Side-chain swaps in a nanobody directed at RusA

Our target was the Holliday junction resolvase RusA from Xanthomonadaceae, with this sequence: MQAERALELVLPWPSKDLSPNARVHWRRKAEATALGRQLGAVRAYEAGWKGMKLPPGRLHLWLDFYQAPGKALPDDDNMIRRFKPYRDGIAQVLGIDDRRFVIHPYVHDERRAGGQVVVRITGGPAAAGHSTTGERT

The starting binder was this nanobody, numbered sequentially along the chain: EVQLVESGGGLVQPGRSLTLSCAASGFTDDSNLTGWYRQAPGKQRELVAAIAGSGTYYADSVKGRFTISRDNAKNSIYLQMNSLRPEDTALYYCARFELGRRYFAYVWGQGTQVTVSS

Computed backbone of the complex, before any changes:
């Protein structure tokens, strides 16, 4: 089964209109939310996540955020909130309740053109692919 | 069944403008994501611009130069491309993702070539 293998998505840098600190009209925030849900769903669908067999229990989302050159690095909490529409779209494609997700954000110093977030999903706390960061040494 | 037909591509000089059109036949829902992808020779296909409802997305490389819009009466989306550069040379695809409660469908157009050269 692929349930314990890390699978990867690449998504555009989450909209600043989704920031909890953004002072934007409610319609603009709703539009960013709707677009984000559909982008998350499209990327998960393109990656073959529709119909993927998943283990029971918690599903871990490992989020690696890479900001564009010359842009500020928001903190993890900001990025988690901005990521929420992507999470909802992914859950819809997987056909699961998004309460199963446990979110692991990391905002990297490394820059990538246009900004992006790399998303991996694993089934449990076992030695998933994300454990290579040296957290056990 | 939705079919997408692109038009408006061509050969233009750097700094000029083009408008791409994507006409949909069949049922469409403006809340579904529709957008423009492009693929240059030897490169991977990339999402350039997208629209869902009133929300829009632009790749960083085209932000400020390209504008996506939709005309629901004509079942069409448009990509206004201003200040074109040689690196914008690519085959441009219209694409639609229909995300329903119990189904997913992804529809691609056949593509329209944009070539920017002096």
């Amino acid at each position: 089964m692929q349930a314990e293998r890390a699978l990867e998505l690449v998504l555009p840098w989450p909209s600043k209109d989704l920031s909890p600190n953004a002072r934007v009209h409610w319609r603009r925030k709703a539009e960013a939310t709707a677009l984000g849900r559909q982008l998350g769903a499209v990327r998960a669908y393109e990656a073959g996540w529709k119909g993927m067999k998943l283990p029971p229990g918690r599903l871990h989302l490992w989020l690696d955020f890479y900001q564009a050159p010359g842009k500020a690095l928001p903190d993890d909490d900001n990025m988690i909130r901005r990521f929420k529409p992507y999470r909802d779209g992914i859950a819809q494609v997987l056909g699961i309740d998004d309460r199963r997700f446990v979110i692991h954000p990391y905002v990297h110093d490394e820059r990538r053109a246009g900004g992006q977030v790399v998303v991996r999903i694993t089934g449990g706390p076992a030695a998933a692919g994300h454990s290579t960061t040296g957290e056990r040494t | 069944e939705v079919q997408l037909v692109e038009s408006g591509g061509g050969l233009v000089q750097p700094g000029r403008s083009l408008t791409l059109s994507c006409a949909a036949s069949g049922f469409t829902d403006d809340s579904n994501l529709t957008g423009w992808y492009r693929q240059a020779p030897g490169k991977q296909r990339e999402l350039v611009a997208a629209i869902a409802g009133s929300g829009t997305y632009y790749a960083d490389s085209v932000k400020g130069r390209f504008t996506i819009s939709r005309d629901n009466a004509k079942n069409s989306i448009y990509l206004q491309m201003n200040s074109l550069r040689p690196e914008d040379t690519a085959l441009y695809y219209c694409a639609r993702f229909e995300l329903g409660r119990r189904y997913f469908a992804y529809v691609w157009g056949q593509g329209t070539q944009v070539t920017v050269s002096s």

None of these binders was made or tested, so every structure and every effect on binding is a prediction.

We began with F104P, in the binder's CDR3. Introduced into the starting sequence, it was a predicted improvement for binding. Phenylalanine had rested against the target's K50, Q92 and V93. Proline kept the V93 contact and hydrogen-bonded to K50 through its backbone. Elsewhere, the binder's L33 and L99 reached the target's V42 and R37, respectively, and the binder's Y57 gained a hydrogen bond to the target's R43. Losing the bulky aromatic ring may have let the whole nanobody settle more closely. This design became the template, meaning the best so far, on which further swaps were made.

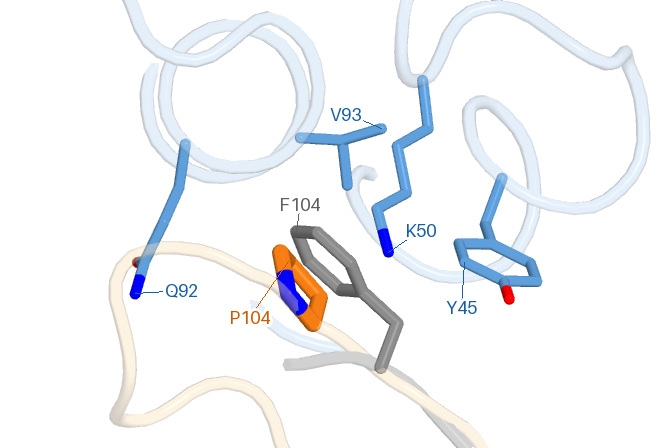
F104P beside target residues Y45, K50, Q92 and V93, with the old side chain in gray, the new one in orange and the target's residues in blue. These views use one predicted model apiece and draw its polar contacts as dashes; some don't hold up in repeat predictions, and the text doesn't count them.

Next to that template, the L99Q variant, also in CDR3, was predicted to bind far worse. Leucine had lain across the target's helical residues R37, Q38, A41 and Q92, with its backbone hydrogen-bonded to Q92. Glutamine held only Q38, probably because its polar amide was a poor partner for the methyl of A41 and the carbon stems around it. New contacts from the binder's Y103 and Y106 to the target's K50 and V42 did not compensate, and leucine stayed.

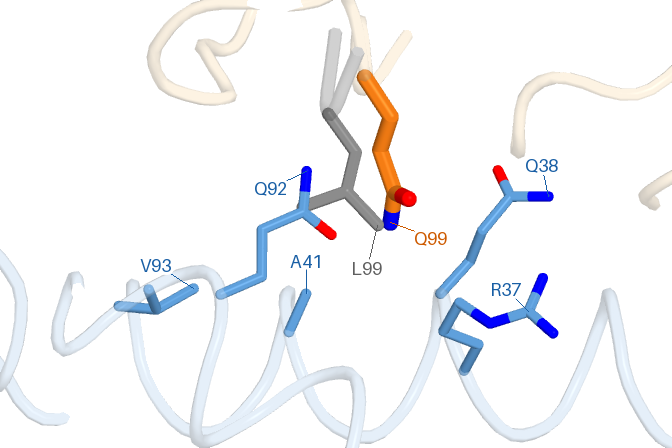
L99Q with target residues R37, Q38, A41, Q92 and V93.

The computed affinity conferred by L99N trailed that of the template by a wide margin. Where leucine had bridged the target's A41 and Q92, there were no new contacts to inspect, because the variant could not be placed reliably. Asparagine is close to leucine in shape but polar, which suggested that shape alone was not enough here. The swap was dropped.

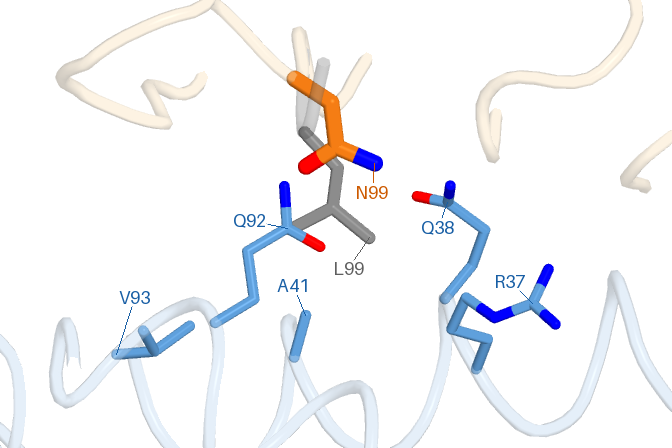
L99N near target residues R37, Q38, A41 and Q92.

Per the model, F97W, another CDR3 swap, probably impaired recognition of the target. Phenylalanine had covered A41, V42 and Y45, a nonpolar patch on a target helix, whereas tryptophan met only V42. The binder's Y37 and Y103 gained packing against the target's E46 and K50, but its A52, Y57 and L99 lost their respective links to the target's L35, R43 and R37. The larger ring seemed to have nudged the binder out of position, and the template kept F97.

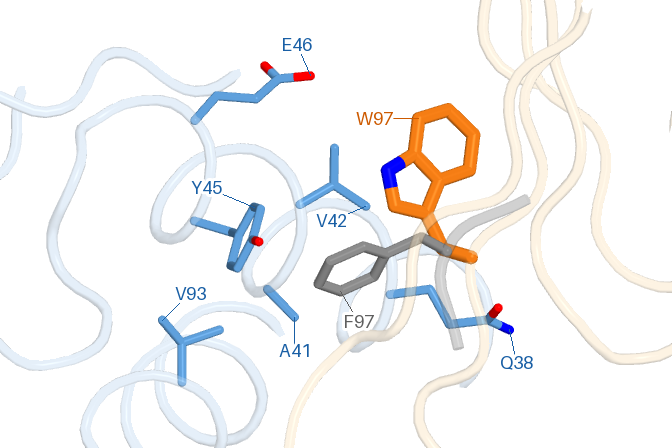
F97W among target residues A41, V42, Y45 and E46.

In simulations of the complex, the L99V variant was predicted to bind less favorably than the template. Valine preserved leucine's packing on the target's A41 and Q92, but gave up R37, Q38 and the backbone hydrogen bond to Q92. It is nonpolar too, but a carbon shorter and branched nearer the backbone, so it probably lacked the reach to cover the same surface. It was not carried forward.

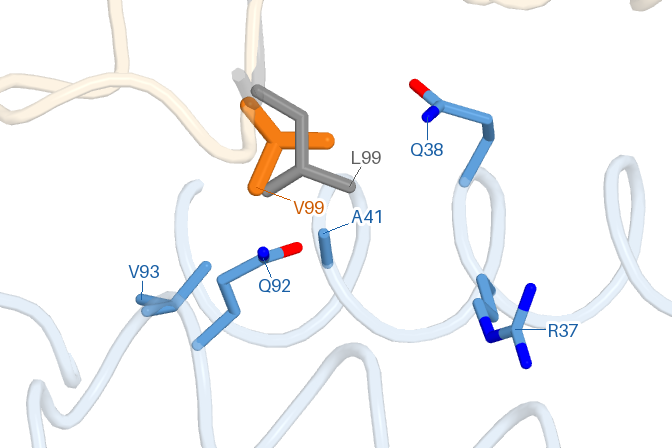
L99V alongside target residues R37, Q38, A41 and Q92.

Introduced into the template, F97L was a large setback for predicted binding. The phenyl ring had spanned the target's A41, V42 and Y45, and with leucine in its place no trustworthy arrangement of the complex emerged. With a larger aromatic and a smaller aliphatic side chain both faring worse, this patch appeared to suit the particular size and flat face of phenylalanine, which remained.

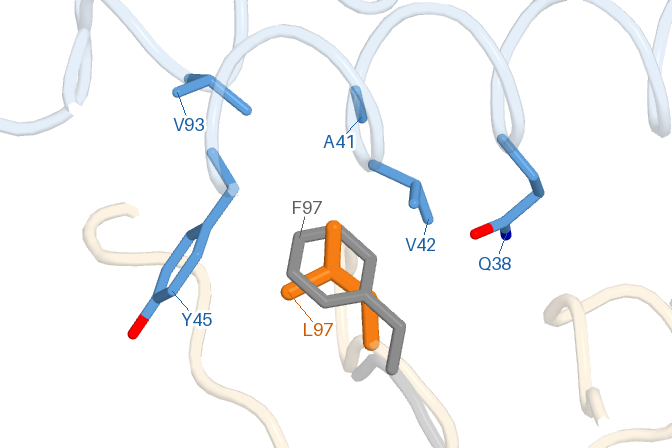
F97L with target residues Q38, A41, V42 and Y45.

Next to the template, the R101Q variant was predicted to bind about equally well. Although this position sat in CDR3, neither arginine nor glutamine made lasting contact with the target. Removing the positive charge presumably mattered little because it had no partner across the interface. With nothing gained, the template kept its arginine.

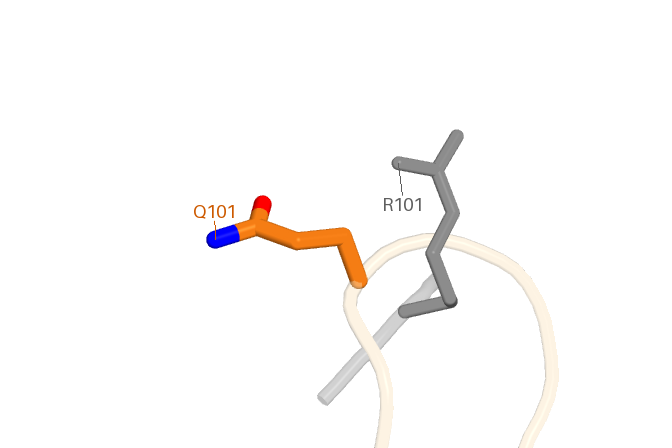
R101Q on the binder, with no target residue close enough to be drawn.

The modelled affinity conferred by Y57R, in CDR2, fell short of the template's. Tyrosine had leaned on the target's P12 and L39 and hydrogen-bonded to its R43. With arginine, the nanobody docked differently. The new side chain lay against the target's W62, H104 and Y106, hydrogen-bonded to the target backbone at L63 and H104, and formed a salt bridge with D64, though close to the like charge of the target's R120. Perhaps a positive side chain was unwelcome beside R43 at the original site. The new contacts looked attractive individually, but they belonged to a poorer complex overall, so tyrosine stayed.

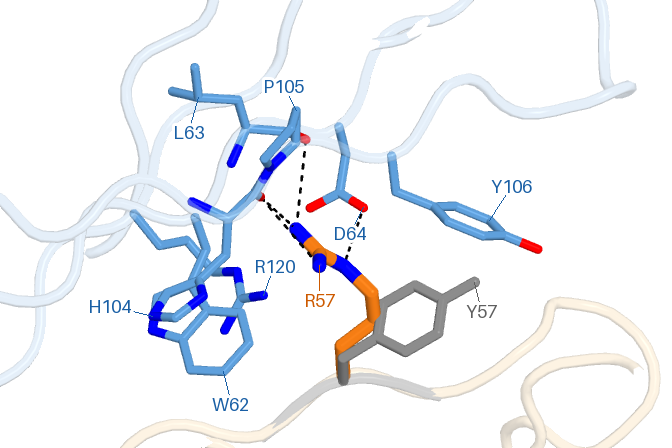
Y57R, with the old binder laid onto the variant's pose, near target residues W62, D64, H104, Y106 and R120.

Per the model, G55I, also in CDR2, probably impaired recognition severely. Glycine had only grazed the target's L35, and the isoleucine variant found no convincing way to sit on the target. So faint a contact could not explain the loss by itself. Glycine may have been needed for a tight turn in the loop, or there may have been no room for a branched side chain. Either way, it was retained.

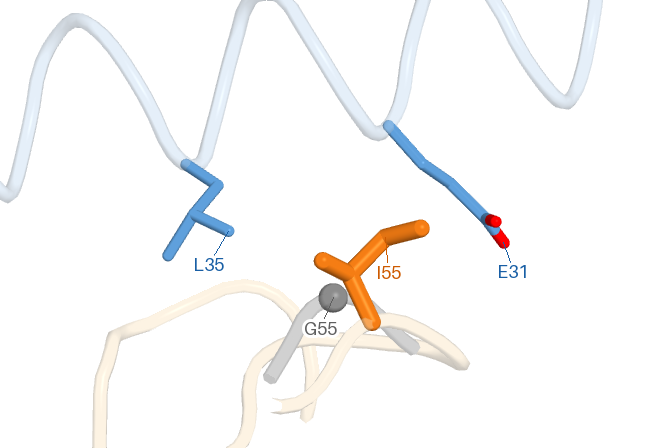
G55I beside target residues E31 and L35.

In the simulated complex, the L99I variant was predicted to bind less favorably than the template. Isoleucine still touched the target's Q38, A41 and Q92, but lacked leucine's contact with R37 and its backbone hydrogen bond to Q92. These two side chains have the same atoms and differ in where they branch, so the cost was most likely one of shape. The template was unchanged.

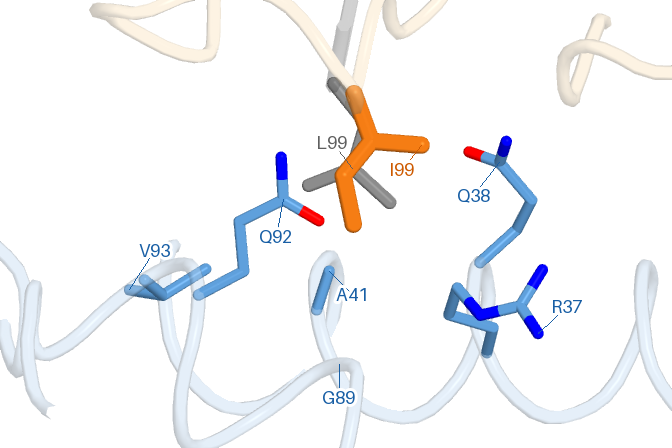
L99I among target residues R37, Q38, A41, G89 and Q92.

Introduced into CDR2, A52V was a large improvement for predicted binding. Alanine had reached only the target's L35, while valine fitted against A34, L35 and Q38, on neighboring turns of the helix. Its extra methyl groups plausibly filled space that alanine had left empty, outweighing a lost contact between the binder's L33 and the target's L39. This design, A52V/F104P relative to the start, became the template.

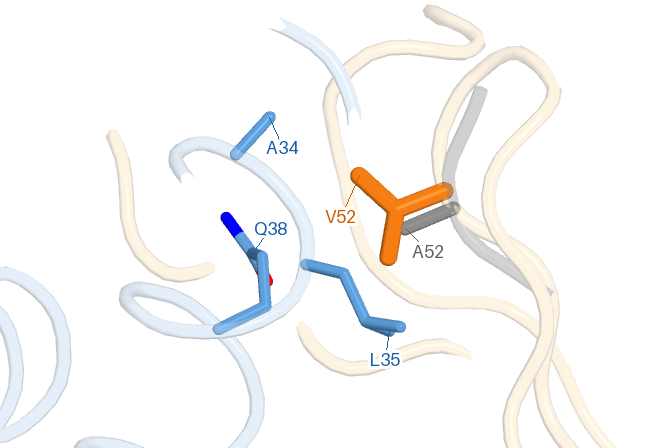
A52V with target residues A34, L35 and Q38.

Next to this new template, the V52W variant was expected to bind far worse. Valine had nestled among the target's A34, L35 and Q38, but with tryptophan the model could not settle on a placement. Taken with alanine, this pointed to a small hollow that rewarded a little more bulk yet could not hold a double ring. Valine was kept.

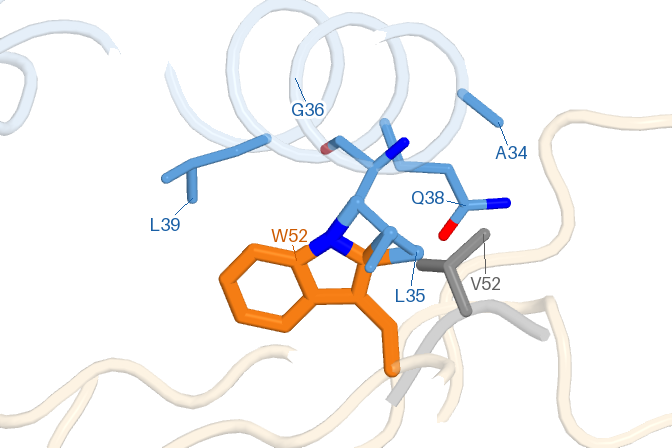
V52W near target residues A34, L35, Q38 and L39.

The predicted affinity conferred by P104I, back in CDR3, exceeded that of the template. In the template's complex, proline by now only brushed the target's Y45 and K50. Isoleucine packed against both and against V93, and the backbone of the binder's G100 gained a hydrogen bond to the target's Q92. A branched aliphatic side chain apparently offered more reach than proline without the bulk of the original phenylalanine. The template now carried A52V/F104I relative to the start.

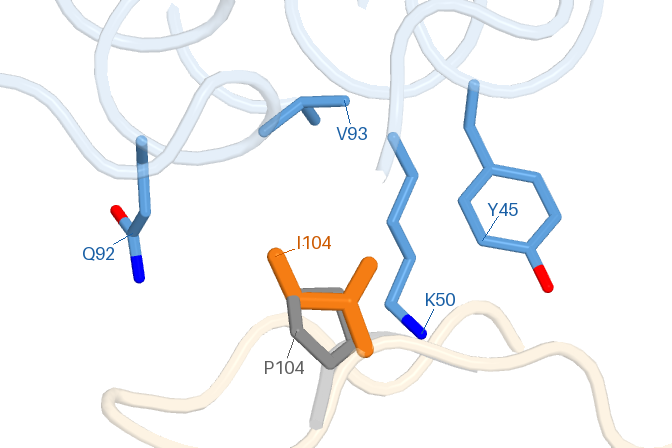
P104I alongside target residues Y45, K50, Q92 and V93.

Per the model, L99Q, tried again in this background, probably impaired recognition, though less drastically than before. Leucine had been packed against the target's Q38, A41 and Q92. Glutamine instead hydrogen-bonded to Q38 and Q92. The binder's Y106 also gained a hydrogen bond to the target's E46, while its G100 lost the one to Q92. Polar groups must give up water to pair with each other, which may be why the new bonds did not repay the lost packing. Leucine stayed again.

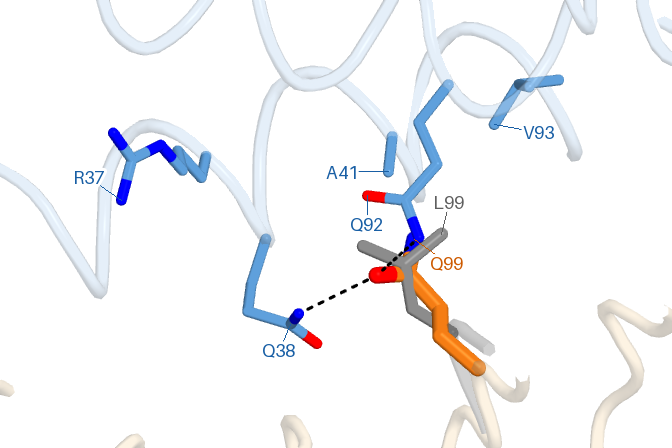
L99Q beside target residues R37, Q38, A41 and Q92.

In simulations with the target, the CDR1 variant L33Q was predicted to bind far less favorably than the template. Leucine had pressed against the target's Q38 and V42 while its backbone hydrogen-bonded to Q38. The variant gave no dependable structure of the complex, so we could only infer that an amide was a poor replacement beside the nonpolar V42. The swap was set aside.

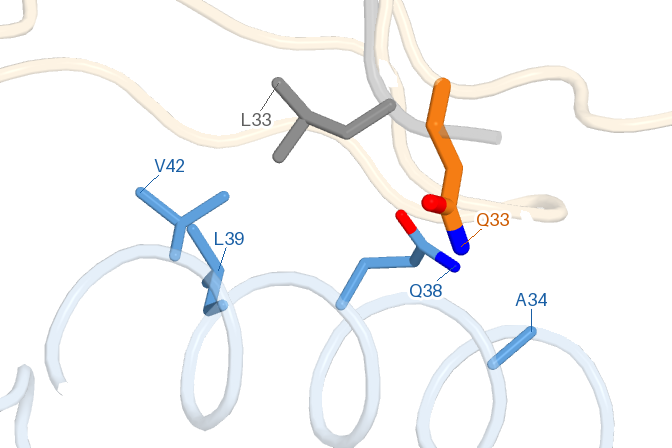
L33Q, with the variant laid onto the template's pose, near target residues A34, Q38, L39 and V42.

The best design in the series was therefore A52V/F104I, which had a confidently modelled interface and was predicted to bind far better than the start. Its sequence was: EVQLVESGGGLVQPGRSLTLSCAASGFTDDSNLTGWYRQAPGKQRELVAAIVGSGTYYADSVKGRFTISRDNAKNSIYLQMNSLRPEDTALYYCARFELGRRYIAYVWGQGTQVTVSS

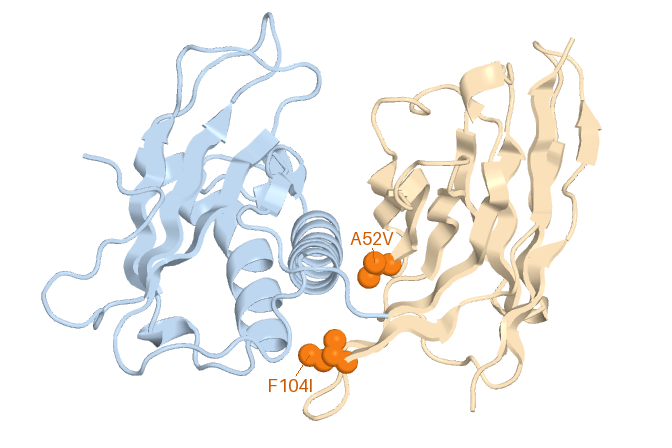
The whole final complex, with the target in pale blue, the binder in pale orange and the side chains changed by A52V/F104I as orange spheres.

So what did this target want from a binder? The predictions favored closely sized nonpolar side chains along its helical face from A34 to Y45. On the binder, that meant valine at 52 against the target's A34, L35 and Q38, and leucine at 33 against Q38 and V42. In CDR3, it meant phenylalanine at 97 over the target's A41, V42 and Y45, leucine at 99 bridging Q38 and A41 to Q92, and isoleucine at 104 among Y45, K50 and V93.

Around that core, the favored design used tyrosines and hydrogen bonds. The binder's Y57 engaged the target's P12, L39 and R43, its framework Y37 bonded to the target's E46, and its Y106 rested on the target's Y45. Its S54 and the backbone of G55 bonded to the target's E31, and the backbone of G100 to the target's Q92. Of these, only positions 55 and 57 were probed by swaps. Binder position 101, away from the contacts, tolerated glutamine.

The predictions argued against polar amides at binder positions 33 and 99, valine or isoleucine at 99, tryptophan at 52 or 97, leucine at 97, arginine at 57 and a bulky replacement for G55. Above all, they favored matching each nonpolar side chain to the size and shape of the space the target offered.